# Substitutions in a minibinder against bacterial RNA 2',3'-cyclic phosphodiesterase

Target sequence: MFLALWPPPELATRLHRVATQQFADQHARCLTAAQIHLTLFYLGPSDTEQRRCAEKVATTLETPPFTLALSRLGHWPRPRVGWIAPEESPLGLITLVSRLQPGLGECGFRIDSRPWQAHLTLVRKLRRPPLSEAIEQPLLWPVSEFVLVESRTRPTGVEYRILQRWPLNDQDLRENHRLC

Starting binder sequence: QEEEEEEEEEEEYYQSLLQAFQEEFMDLAERGDIEAALEILEEILDEDSPFADQVIDLFPYFFGDRL

All structures and binding effects here are model predictions, and experiments might show something different.

## Trial 1: Leu38 to Gln

Leu38, in the binder's second helix, rested against target Arg78. When it was changed to Gln, predicted binding got worse.

The variant could not be placed on the target with confidence, so its contacts are unknown. Leucine may suit the hydrocarbon stretch of the arginine side chain better than a polar amide does. The starting design remained the reference, meaning the best design so far.

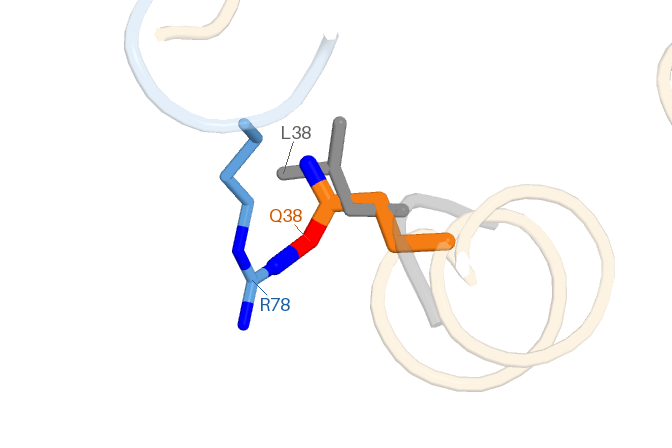
Leu38 to Gln beside target Arg78, with the old side chain in gray, the new one in orange and the target in blue. Throughout, dashed lines are the polar contacts of just the one model drawn; the text counts only contacts that most of the models share.

## Trial 2: Ile56 to Val and Leu58 to Asn

In the binder's third helix, Ile56 touched target Val81 and Leu58 touched target Tyr42. The variant carrying Val56 and Asn58 was predicted to bind more tightly than the reference.

Val56 kept the Val81 contact. Asn58 lay against target Phe2 and Tyr42 and hydrogen-bonded to target His37 and Tyr160, while binder Glu23 gained a backbone hydrogen bond with target Arg110. The new polar contacts may have helped, but neither substitution was tested alone. Both were carried forward.

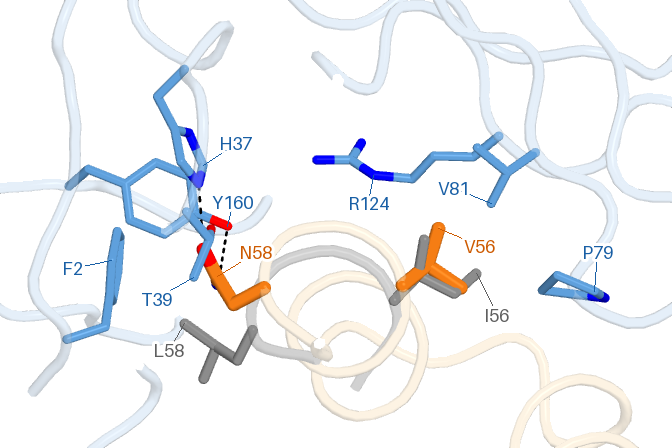
Ile56 to Val and Leu58 to Asn, with target residues including Phe2, His37, Val81 and Tyr160.

## Trial 3: Phe63 to Leu

Binder Phe63, in the third helix, leaned on target Arg114. Replacing it with Leu was predicted to be neutral for binding.

Leu63 made no lasting target contact, which suggests that the ring's contact with the arginine had contributed little. The reference kept Phe63.

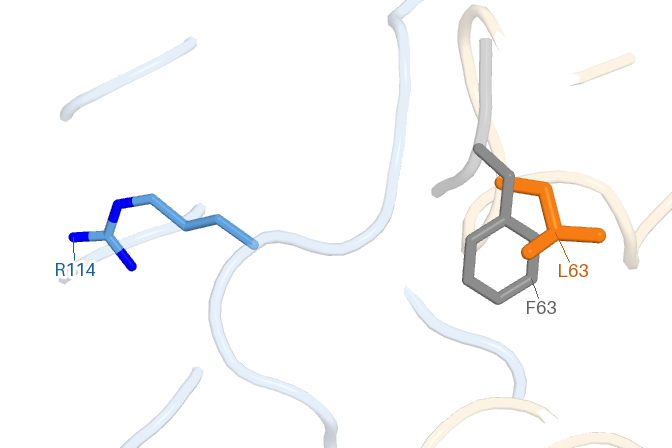
Phe63 to Leu near target Arg114.

## Trial 4: Asp53 to Asn

Binder Asp53, also in the third helix, lay against target Arg124 and formed a salt bridge with it. Once it became Asn, the binder was expected to grip the target more loosely than the reference.

No reliable bound arrangement emerged. Since Asn has nearly the shape of Asp but no charge, losing the salt bridge is the likely cause. Asp53 stayed.

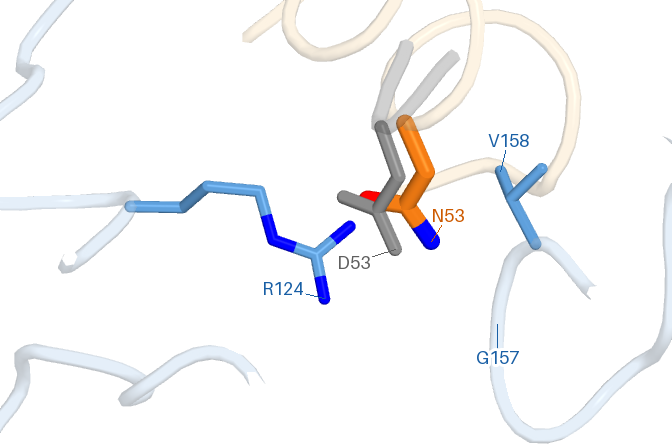
Asp53 to Asn with target Arg124, Gly157 and Val158.

## Trial 5: Leu45 to Glu

Leu45, in the binder's second helix, packed against target Pro79. With Glu in its place, modelled binding got worse.

Glu45 only grazed target Arg80, and the backbone hydrogen bond between binder Glu23 and target Arg110 disappeared. A carboxylate was probably a poor replacement for nonpolar packing on the proline ring, even with an arginine nearby. The substitution was dropped.

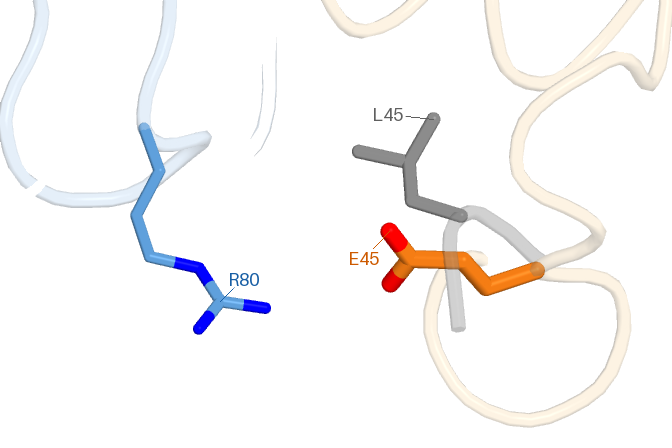
Leu45 to Glu near target Arg80, with the old binder overlaid on the new pose.

## Trial 6: Gln22 to His

Gln22, in the binder's first helix, sat against target Tyr42. The complex with the His22 variant was computed to be tighter than the reference complex.

His22 touched the same tyrosine, and binder Val56 gained a contact with target Arg124. A flat imidazole may fit against the aromatic ring better than a flexible amide. This variant became the reference.

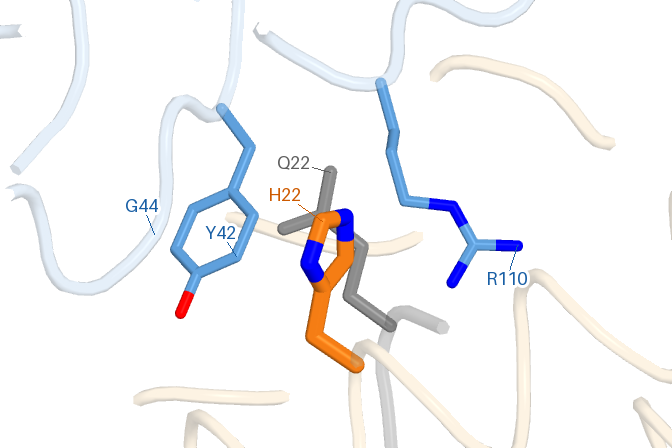
Gln22 to His with target Tyr42, Gly44 and Arg110.

## Trial 7: Asn58 to Ile

In the reference, binder Asn58 touched target Phe2 and hydrogen-bonded to target His37, Thr39 and Tyr160. Changing it to Ile was predicted to be neutral.

Ile58 packed against target Tyr42 instead. Binder Asp53 gained contact with target Val158, binder Asp57 lost its salt bridge to target Arg124, and binder Phe59 left Tyr42. Nonpolar packing may have made up for the hydrogen bonds, a reason not to credit them with the result of trial 2. Asn58 was retained.

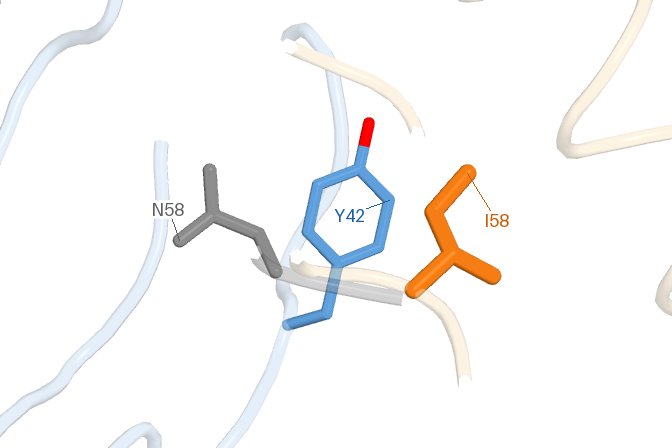
Asn58 to Ile beside target Tyr42, with the old binder overlaid on the new pose.

## Trial 8: Glu11 to Leu and Gly64 to His

Binder Glu11, in the first helix, touched target Arg152 and hydrogen-bonded to the backbone of target Thr153. Binder Gly64, in the third helix, just brushed target Gln117. Substituting Leu and His, respectively, did essentially nothing to predicted binding.

Leu11 kept only the Arg152 contact. His64 reached target Trp76 and Gln117, hydrogen-bonding to the latter, while binder Asp53 lost a salt bridge to target Arg29. Gains and losses may have cancelled. Neither substitution was kept.

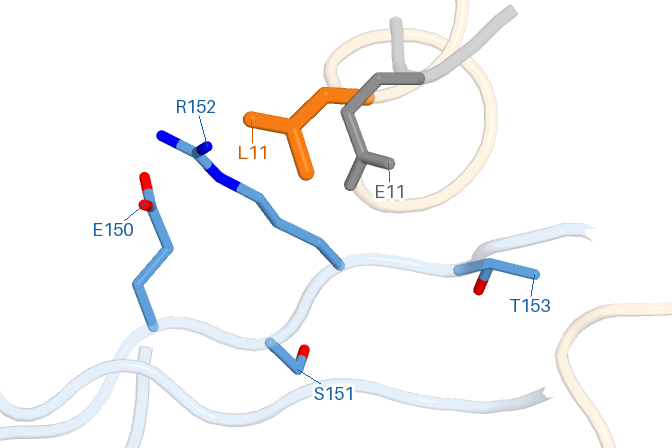
Glu11 to Leu with target Glu150, Ser151, Arg152 and Thr153.

## Trial 9: Asp27 to Tyr

Binder Asp27, in the first helix, formed a salt bridge with target Arg110. With Tyr there, the binder was expected to hold the target about as tightly as the reference.

Tyr27 hardly reached Arg110, and binder Phe62 picked up a contact with target Arg114. Nearby acidic binder residues such as Glu30 may have made this salt bridge dispensable. The reference was unchanged.

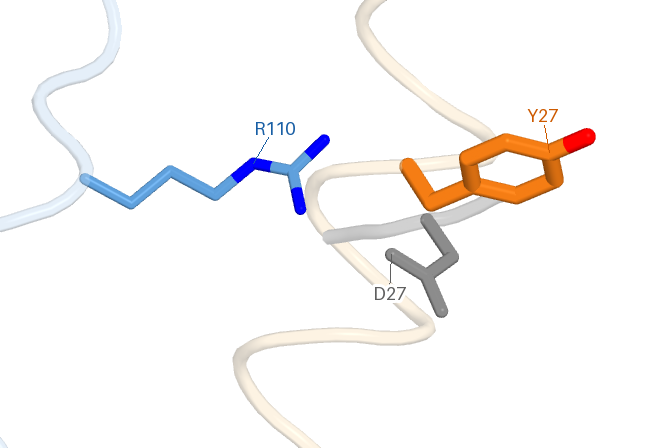
Asp27 to Tyr near target Arg110.

## Trial 10: Ile34 to Met and Phe62 to Tyr

Ile34, in the binder's second helix, skimmed target Arg114, and Phe62, in its third, skimmed target Asp112. With Met34 and Tyr62 together, computed binding stayed where it was.

Met34 remained marginal at Arg114, and Tyr62 found no consistent partner. Probably neither side chain was engaged enough for these mild changes to matter. Both were set aside.

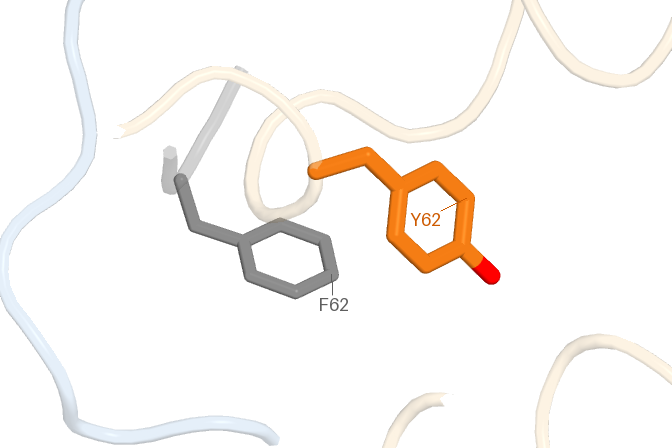
Phe62 to Tyr, with the old binder overlaid on the new pose and no target residue close enough to draw.

## Trial 11: Glu11 to Ala

Binder Glu11, which contacted target Arg152 and the Thr153 backbone, was trimmed to Ala. The variant was predicted to bind about as tightly as the reference.

Ala11 had no stable target contact. Binder Asp57 and Phe62 gained contacts with target Leu31 and Gln117, respectively, and binder Phe59 lost target Tyr42. Together with trial 8, this suggests that position 11 contributed little. Glu11 stayed.

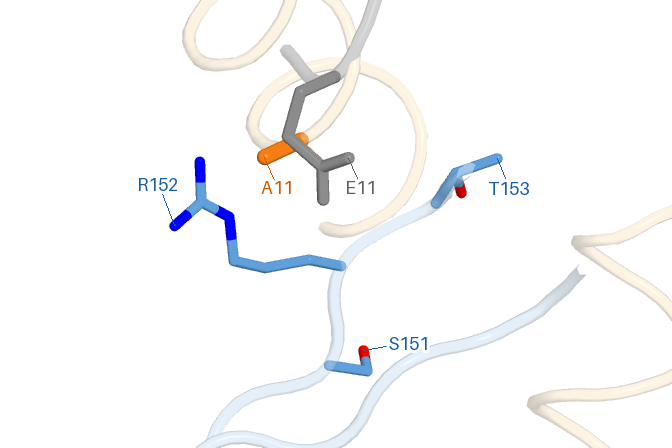
Glu11 to Ala with target Ser151, Arg152 and Thr153.

## Trial 12: Gln15 to Glu and Ile34 to Pro

Binder Gln15, in the first helix, hydrogen-bonded to the backbone of target Ser151, while binder Ile34 lightly touched target Arg114. Introducing Glu15 and Pro34 was predicted to be detrimental to binding.

Glu15 lay against target Pro45 instead, and Pro34 made no persistent contact. Binder Phe63 gained target His119, but binder Glu11, Val56 and Asn58 lost their respective links to target Thr153, Arg124 and Thr39. Glu cannot donate a side-chain hydrogen bond as Gln can, and proline can disturb a helix, so either could be responsible. Neither was carried forward.

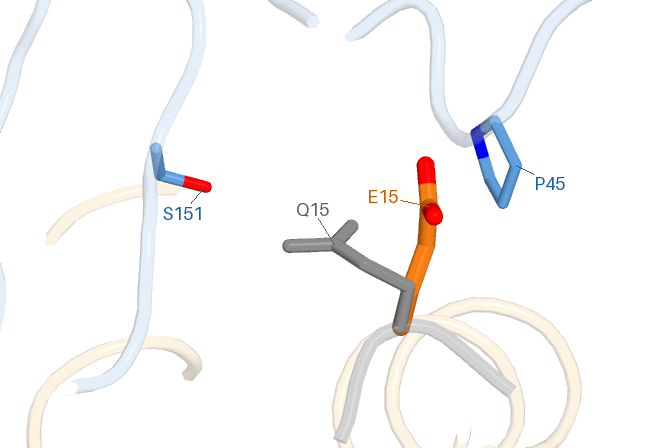
Gln15 to Glu with target Pro45 and Ser151.

## Trial 13: Pro60 to Leu

Pro60, in the binder's third helix, had no regular contact with the target. Changing it to Leu improved predicted binding.

Leu60 settled against target Trp76, Pro79 and Val81. Binder Pro50, Asp53 and Asn58 gained interactions with target Gly157, Arg124 and Tyr42, respectively, while binder Asp46, Val56 and Asp57 lost theirs with target Arg80, Arg124 and Tyr160. Covering the hydrophobic patch probably drove the gain, and removing proline may also have steadied the helix. Leu60 joined the reference.

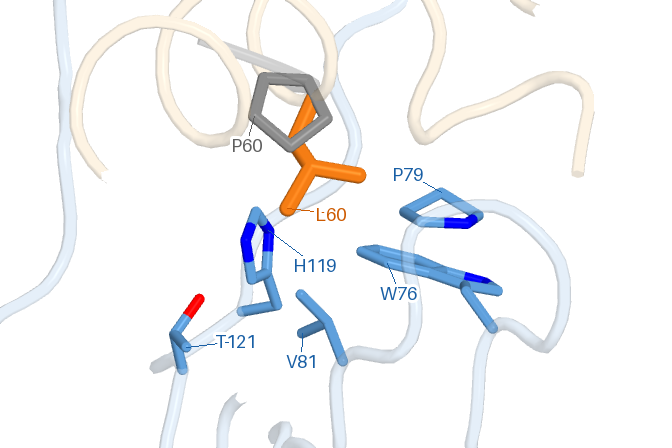
Pro60 to Leu with target Trp76, Pro79, Val81, His119 and Thr121.

## Trial 14: Gln19 to Asp

Binder Gln19, in the first helix, rested on target Pro45. Once it became Asp, the binder was expected to grip more tightly than the reference.

Asp19 still touched Pro45, which binder Glu23 now reached too. Binder Met26 gained target Ile111, while binder Ala29 lost a backbone hydrogen bond with target Arg114. The shorter side chain may have let the helix sit closer, though the contacts give no clear explanation. Asp19 was carried forward.

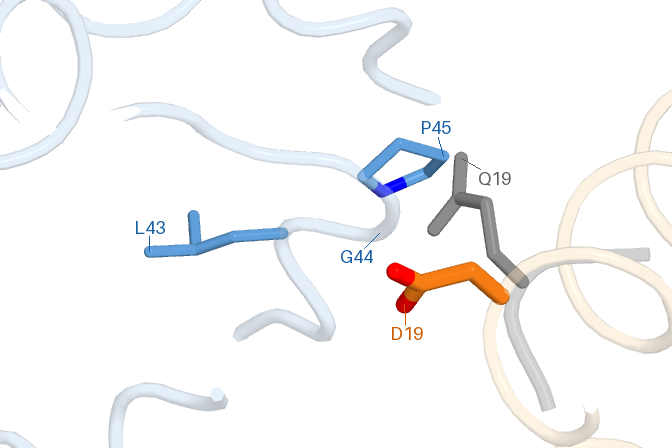
Gln19 to Asp with target Leu43, Gly44 and Pro45.

## Trial 15: Arg66 to Lys

Binder Arg66, at the end of the third helix, sat near the similarly charged target Arg114. With Lys there, modelled binding was about unchanged.

Lys66 had no sustained target contact, and binder Met26 lost target Ile111. Any relief from repulsion may have been small or offset. Arg66 stayed.

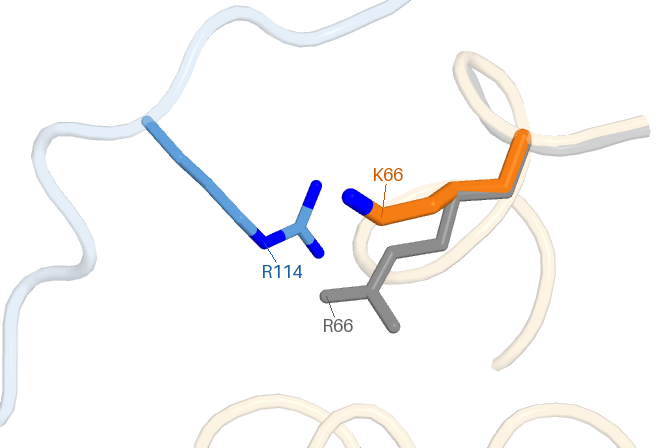
Arg66 to Lys near target Arg114.

## The best design and what this target wants

The best design combined Gln19 to Asp, Gln22 to His, Ile56 to Val, Leu58 to Asn and Pro60 to Leu. It was predicted to bind far better than the starting design, with a confidently modelled interface.

Final binder sequence: QEEEEEEEEEEEYYQSLLDAFHEEFMDLAERGDIEAALEILEEILDEDSPFADQVVDNFLYFFGDRL

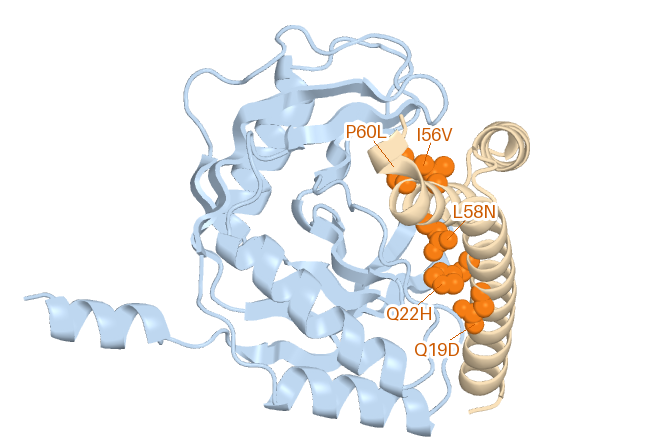
The final complex, with the target in pale blue, the binder in pale orange and the substituted side chains as orange spheres.

The predictions favor nonpolar side chains on the target surface from Trp76 to Val81: binder Leu38 against Arg78, Leu45 against Pro79, and Leu60 across Trp76, Pro79 and Val81. They also favor an acid at binder position 53, facing target Arg124 and Arg29. Along the first helix, they prefer His22 against target Tyr42 and Asp19 against target Pro45 over the original glutamines. Val56 and Asn58 were favored as a pair, although Ile served about equally at 58.

Binder positions 11, 27, 63 and 66 tolerated the substitutions tried, so a visible contact was not always an important one. The predictions argue against making Leu38 or Leu45 polar, neutralizing Asp53, leaving proline at 60, or combining Glu15 with Pro34.